Designing a minibinder against a COI1 F-box domain-containing protein

The surface this binder covers combines an exposed strand near the start of the target chain, the loop that follows it, and a nearby helix with its adjoining loop. The target is a COI1 F-box domain-containing protein from fabids, possibly a single domain of it, and the binder is a 79-residue minibinder built from strands and loops.

Target sequence: MVEMVWQQLGVGFAFSLKILNLRLCRTVGDESIVAIAEGCPLLEEWNLALCHGVRIVGWSSIGMNCHKLEKLHVNRCRSLCDGGLLALQNGCKQLSVLYMNGCSRITSTAIELFKCYRSDVTIKEEEKMCIGAYVGI

Starting binder: QKLKRPKVFVQKFKILVEGDIYEILSVIIFKKDGSILKIINDYENESVTMTAKLEGNKVTVDIYIKKDGKKYKQEYIQN

Predicted complex (target, then binder):
């Protein structure tokens, strides 16, 4: 059996990246999230569903850096806790849609507080299978 | 107030695995000195190893395919 690599040129440096899908990327953790949040501050949509290695440091970095974020997918993020949700609540001021289901470490109290303070955010439980990164200019 | 941001580079490439073509998205994160902090691939294949280096505005990506014994090199220059 022969394996071949076909290379397509990349999309380039991602400072102006607007849409990033990392759903189920198992090597994604806080170090990666911090670097991406700082390096890609113009992100408008980020899919992190099933990224189990993202913990409070990663979620806090998103809240601190991703001021343009409008859509965030966190379905089944096992390490998203009340503190992480609070960081998103307070930091992601452009957020309009949060895809969130199956986050077992988030209490119902934290969800209700989020809804109270961020009534501008629609919480959706559906999972989106948007695939691939975009360099959005 | 950070004047220097981590450099994030995104590329796509294709591999052939058992007759099927897969498109791989790579997110390459560089340290300030141009060495790799992390490479994130949306599809992992242990026959494929990758390294990269950032030198000024030039990104060099080396892809090694274990099973064919070949190294594939790409260079990107970004303003």

Every structure and outcome here is a prediction, with no measured affinity behind it. Each candidate is made from the best design so far, the incumbent, and compared with it. Target residues are always labelled as such; all others belong to the binder.

1. F9 in the first strand rests on target G12 and F13, loop residue E18 grazes target M1, and L54 in the fourth strand meets target F13. What do F9Y, E18F and L54R do together? Result: Computed binding goes down, and the starting design stays. The candidate has no reliable placement on the target. Added polarity around target F13 may be the trouble, but no single edit can be blamed.

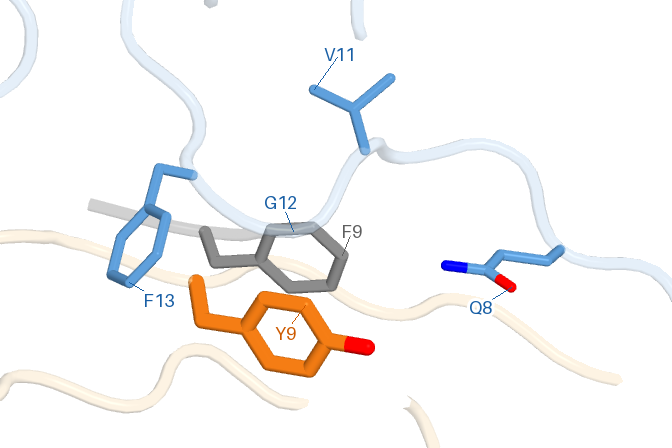
F9Y beside target Q8, V11, G12 and F13, with the old side chain gray, the new one orange and target residues blue. Dashes in these pictures mark polar contacts in a single prediction; the description keeps to bonds found in a majority of the models.

2. Q74, in the sixth strand, has no lasting contact with the target. Does Q74K make a difference? Result: Computed binding is about the same, and the edit is dropped. The lysine lies against target W6, and I65 reaches target E3 and M4, so extra contacts need not mean a better design.

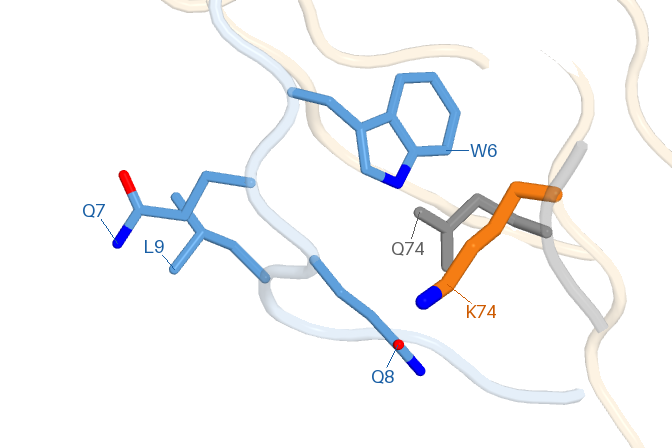
Q74K with target W6, Q7, Q8 and L9.

3. D42 sits in a loop, just brushing target C25. What comes of stiffening that loop with D42P? Result: Computed binding holds level, so the incumbent remains. Proline settles more fully against target C25, to no evident benefit.

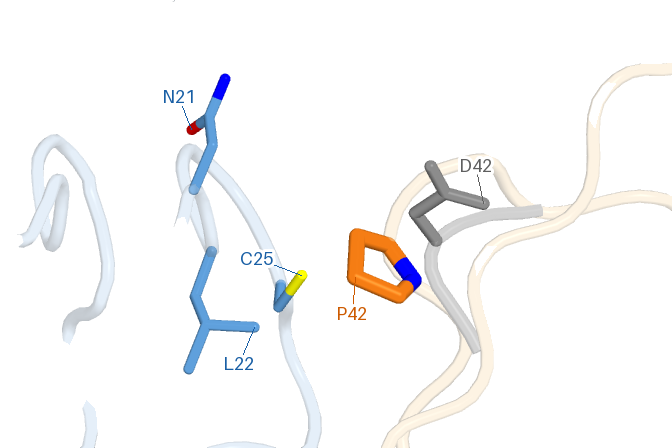
D42P near target N21, L22 and C25.

4. K38, in the third strand, leans on target T27. What happens when K38D reverses its charge? Result: The edit is expected to help, and it is carried forward. Aspartate touches and hydrogen-bonds to target S32 in the helix, while I65 picks up target M4. A short acceptor probably suits the serine hydroxyl better than a long, flexible lysine does.

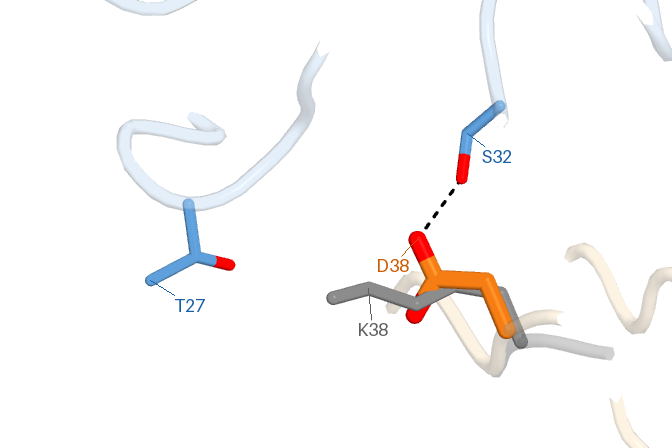
K38D with target T27 and S32.

5. In this incumbent, the ring of F9 covers target V11, G12 and F13. How does trimming it to a methyl group with F9A play out? Result: Computed binding goes down sharply, and F9 stays. No dependable complex emerges, which suggests that the ring anchors the binder on this target loop.

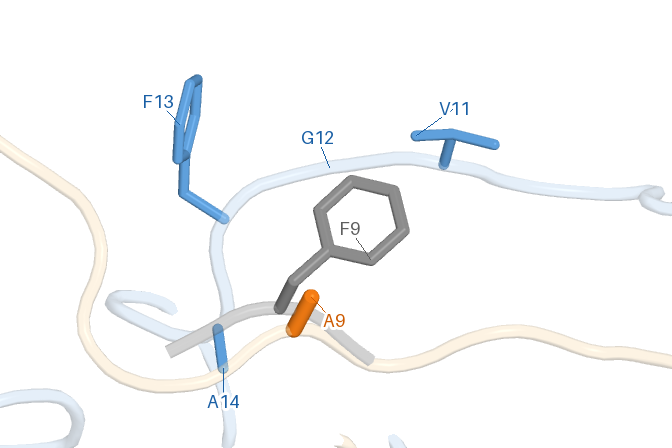
F9A alongside target V11, G12, F13 and A14.

6. I40, in the third strand, sits against target C25 and V28. What does the larger, aromatic side chain of I40F bring? Result: It is expected to hurt and is set aside. Phenylalanine keeps both partners and adds target L22 and S32; elsewhere V10 gains target V135 and V27 loses target I36. The ring may be too bulky to fit without disturbing nearby packing.

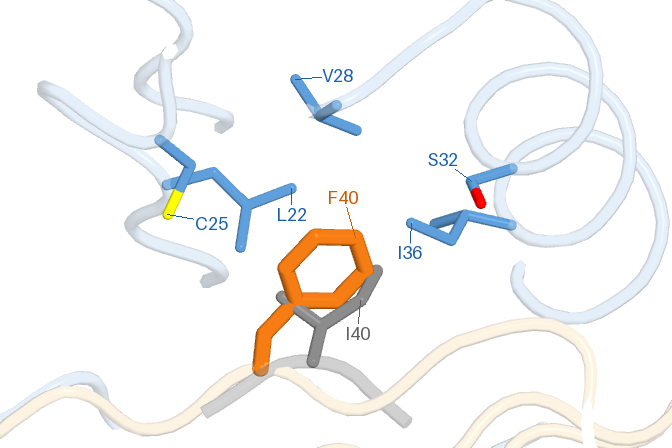
I40F among target L22, C25, V28, S32 and I36.

7. What if I40N instead offers target C25 and V28 a polar side chain close to isoleucine in size? Result: Computed binding falls a long way, and I40 is retained. The binder cannot be placed with confidence. An amide probably gives up water at this greasy patch without finding hydrogen bonds in return.

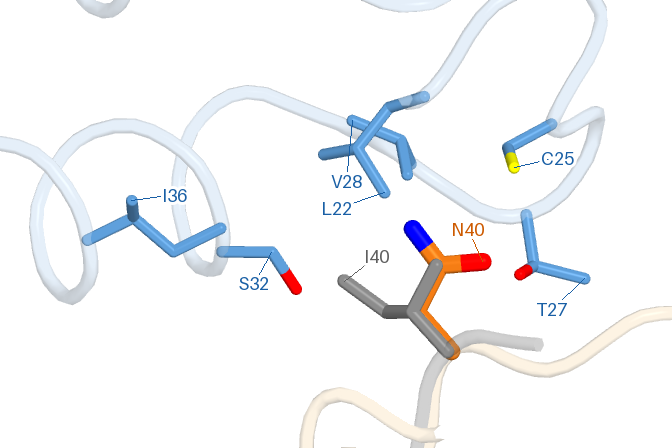
I40N among target L22, C25, T27, V28, S32 and I36.

8. K12 in the first strand lies against target L9 and shares a backbone hydrogen bond with it, loop residue S47 skims target V2, and L54 touches target F13. How do K12E, S47G and L54Q fare? Result: They are expected to hurt badly, and none is kept. With no trustworthy bound arrangement, the cause is unclear, though both candidates that make L54 polar have now lost ground.

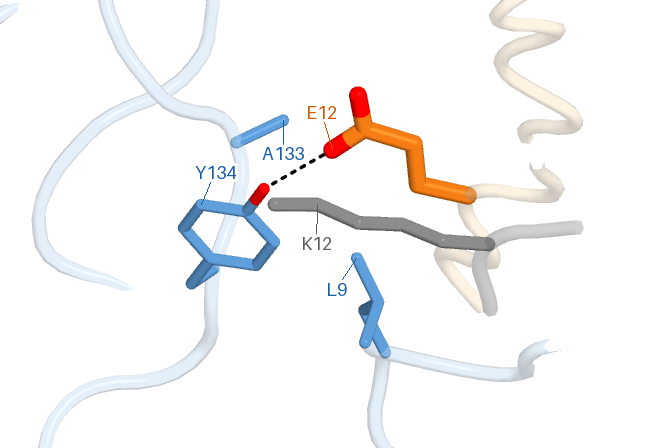
K12E with target L9, A133 and Y134.

9. In the first strand, K7 contacts target F13, while L16 touches target E3 and V5 and forms a backbone hydrogen bond with the former. Q74 now rests on target W6. What follows from K7L, L16E and Q74L? Result: Computed binding goes up, and all three enter the incumbent. L7 only grazes target F13, E16 keeps the backbone bond but brings like charge near target E3, and V27 loses target I36. L74 lies on target W6, a plausible hydrophobic gain, but the contacts do not settle which edit helps.

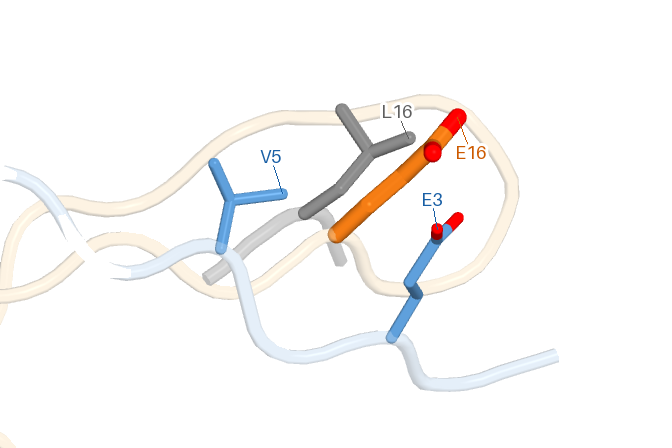
L16E beside target E3 and V5.

10. L7 makes only glancing contact with target F13. What does the broad ring of L7W do there? Result: Computed binding goes down, so leucine stays. Tryptophan does press against target F13, and the contacts leave the loss unexplained.

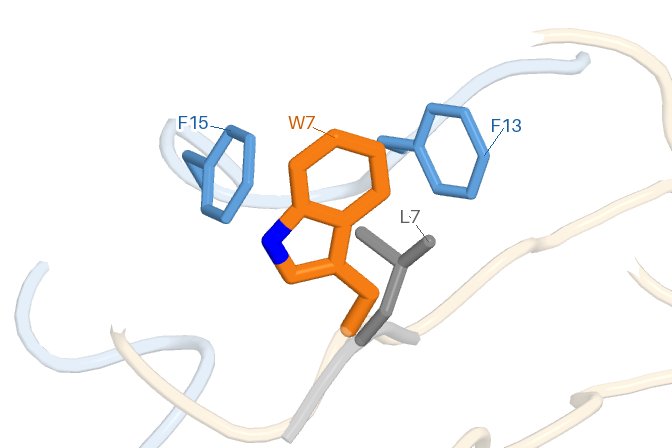
L7W near target F13 and F15.

11. Loop residue P6 meets target A35 and E38, E23 in the second strand has no regular partner, and loop residue E44 forms a salt bridge with target R26. Where do P6I, E23Y and E44Y lead? Result: The set is expected to hurt greatly and is discarded. I6 keeps only target A35, the salt bridge disappears, and Y72 loses target M4. These losses, or the loss of proline's rigidity, may outweigh the gains, which include Y23 on target L9 and backbone bonds to target V5 and Q7.

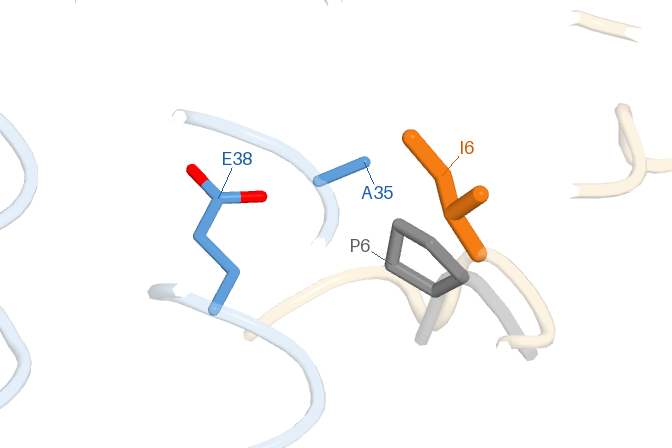
P6I with target A35 and E38.

12. D38 hydrogen-bonds to target S32, K67 in the fifth strand touches target V2, and Y76 in the sixth lies on target Q8 and V11, hydrogen-bonding to the glutamine. What is the effect of D38G, K67I and Y76E? Result: Computed binding goes down, and the incumbent stands. None of the new residues holds a contact, and the binder shifts, taking I40 off target C25 and V28 and L74 off target W6. New backbone bonds to target V5 and Q7 apparently do not compensate.

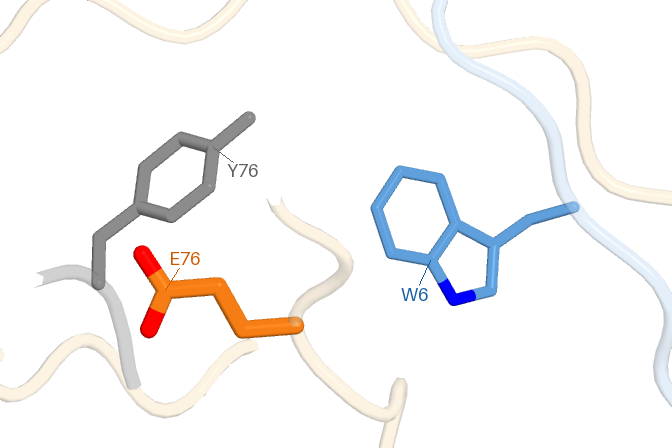
Y76E and target W6, with the old binder laid onto the new pose.

13. Methionine is hydrophobic like isoleucine, but longer and unbranched. How does I40M do in the spot against target C25 and V28? Result: The edit is expected to hurt and is not adopted. M40 touches target L22 and V28 but leaves target C25, and P6 loses target E38, despite some gains elsewhere. Taken with I40F and I40N, this suggests that the patch selects for shape as well as hydrophobicity.

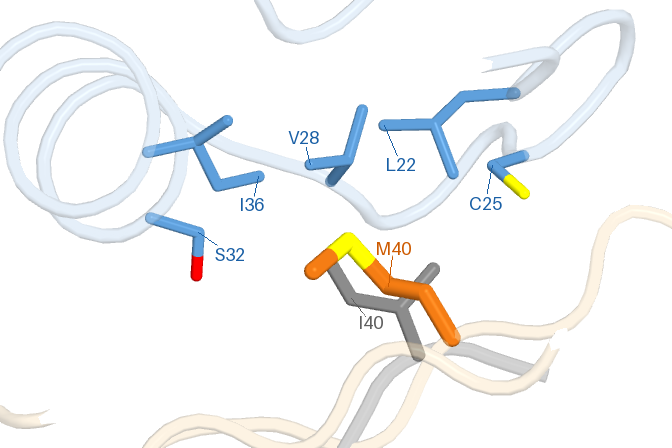
I40M among target L22, C25, V28, S32 and I36.

14. K12 lies on target L9, D42 brushes target C25, and E75 in the sixth strand has no stable contact. What do K12T, D42P and E75T yield? Result: Computed binding goes up, making this the incumbent. T12 lightly touches target Q8, L9 and G10, P42 rests on target C25, and T75 stays free, while P6 loses target E38 and binder F13 loses target W6. Since D42P alone was neutral earlier, threonine's liking for strands may contribute, though no edit can claim the credit.

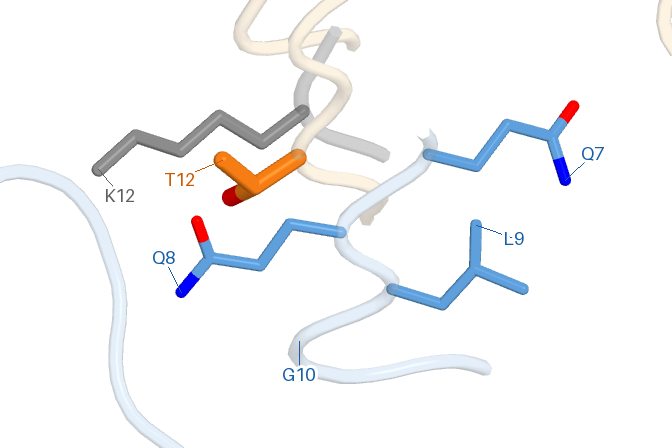
K12T beside target Q7, Q8, L9 and G10.

15. F9 covers target G12 and F13, the binder's own F13 in the first strand skims target Q7 and Q8, and L74 now grazes target M4. What about F9Y, F13M and L74Q? Result: Computed binding drops steeply, and the candidate is rejected. Y9 keeps target G12 but loses target F13, M13 brushes target Q7, and Q74 meets target M4 and W6. F9Y appears in two losing candidates, so its hydroxyl is a suspect, though other edits accompany it both times.

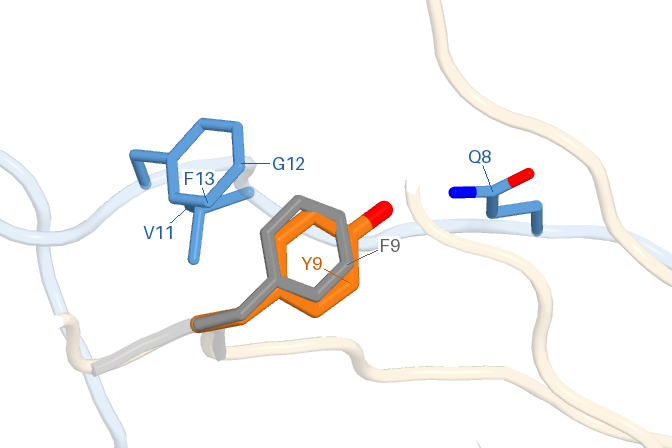
F9Y with target Q8, V11, G12 and F13.

16. V8, in the first strand, pairs its backbone with target A14 and nestles among target A14, I36 and C40. How does V8Y change the picture? Result: It is expected to hurt severely, and valine stays. No convincing placement is found, probably because tyrosine overfills a small hydrophobic space and disrupts the backbone pairing.

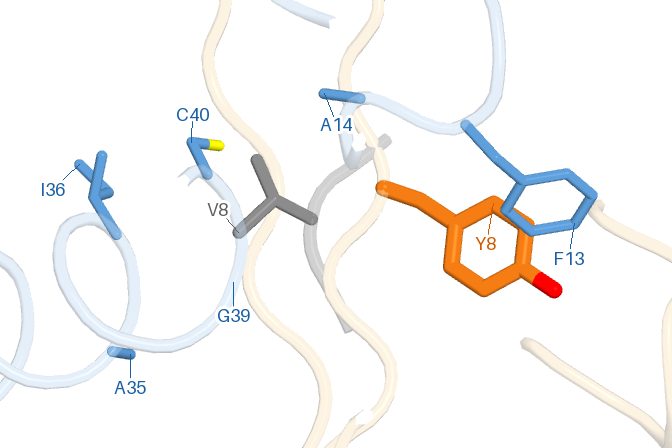
V8Y laid onto the earlier design's pose, with target F13, A14, A35, I36, G39 and C40.

17. S26, in the second strand, makes no consistent contact with the target. Does removing its hydroxyl with S26A matter? Result: The edit is expected to help and joins the incumbent. Alanine has no regular target partner either, so the contacts offer no explanation; an effect on the binder's own fold is possible.

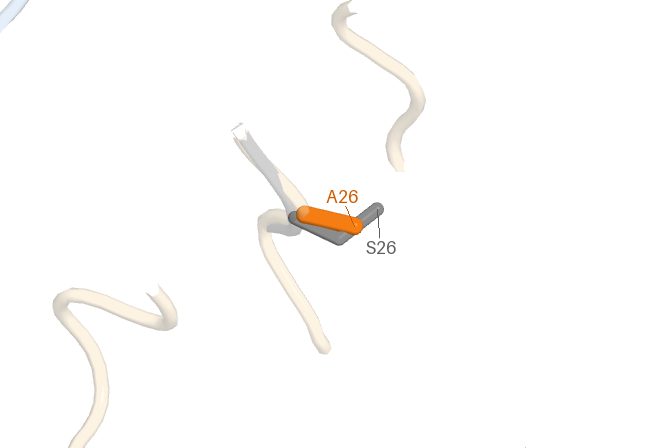
S26A, with no target residue close enough to draw.

18. T12 lightly touches target Q7, Q8, L9 and V135, I40 sits on target C25 and V28, and P42 meets target L22 and C25. What happens with T12E, I40V and P42D? Result: Computed binding goes far down, and the incumbent is unchanged. D42 keeps just a faint touch on target C25. Yet E12 makes a backbone bond with target L9, V40 contacts target L22, C25 and V28, and E44 gains a salt bridge to target R26. Lost proline packing may contribute, but the contacts hardly account for so large a fall.

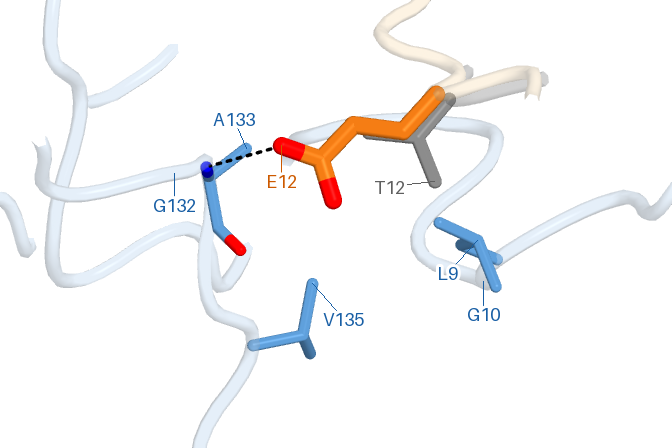
T12E near target L9, G10, G132, A133 and V135.

19. Q11 in the first strand skirts target Q8 through G12, L37 in the third leans on target E31, and K73 in the sixth has no settled partner. How do Q11T, L37N and K73M turn out? Result: They are expected to hurt considerably and are left out. T11 grazes only target Q8 and L9, N37 still meets target E31, and M73 remains free. Contacts even appear elsewhere, including R5 with target F15, so the interface gives no clear reason.

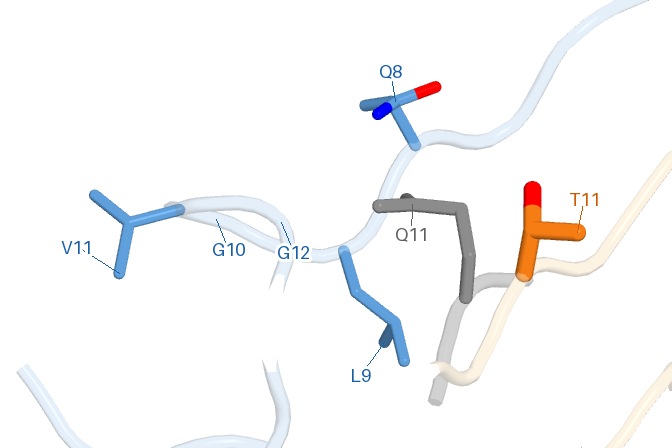
Q11T alongside target Q8, L9, G10, V11 and G12.

The best design overall is candidate 17, which carries K7L, K12T, L16E, S26A, K38D, D42P, Q74L and E75T. Its computed binding is far better than that of the start, and its interface is predicted with confidence.

Final binder: QKLKRPLVFVQTFKIEVEGDIYEILAVIIFKKDGSILDIINPYENESVTMTAKLEGNKVTVDIYIKKDGKKYKLTYIQN

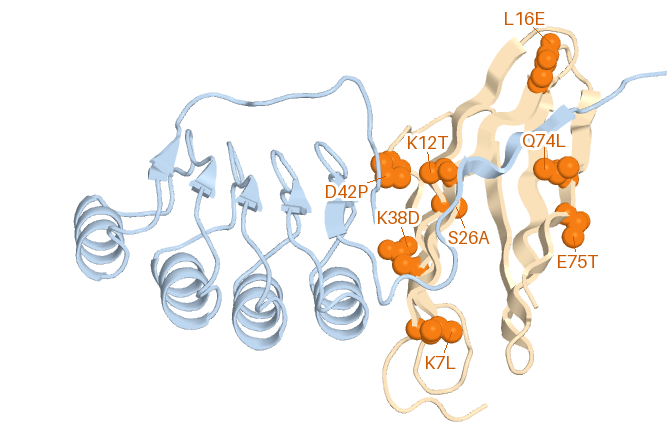
The whole final complex, target pale blue and binder pale orange, with side chains that differ from the start as orange spheres.

What, then, does this target want? The predictions favor a first strand that pairs its backbone with the target loop, V8 with target A14 and V10 with target G12. They favor a small hydrophobic side chain at position 8, facing target I36 and C40, and phenylalanine at position 9, over target G12 and F13. L7 and V59 add nonpolar cover around target F13.

Along the target helix and its adjoining loop, where P6, I29 and L37 also rest, the predictions favor aspartate at position 38 for target S32 and isoleucine at position 40 for target C25 and V28. Alanine is preferred to serine at position 26, outside the contact surface. Threonine at 12, proline at 42 and leucine at 74 belong to favored combinations, with no benefit shown for any of them alone.

The predictions argue against a large ring at position 7 or 8, removing the ring at 9, and an aromatic, longer or polar replacement at 40. More tentatively, because the edits come in groups, they disfavor tyrosine at 9, glutamate at 12 and polar residues at 54. Throughout, a side chain's fit appears to matter more than how much of the target it reaches.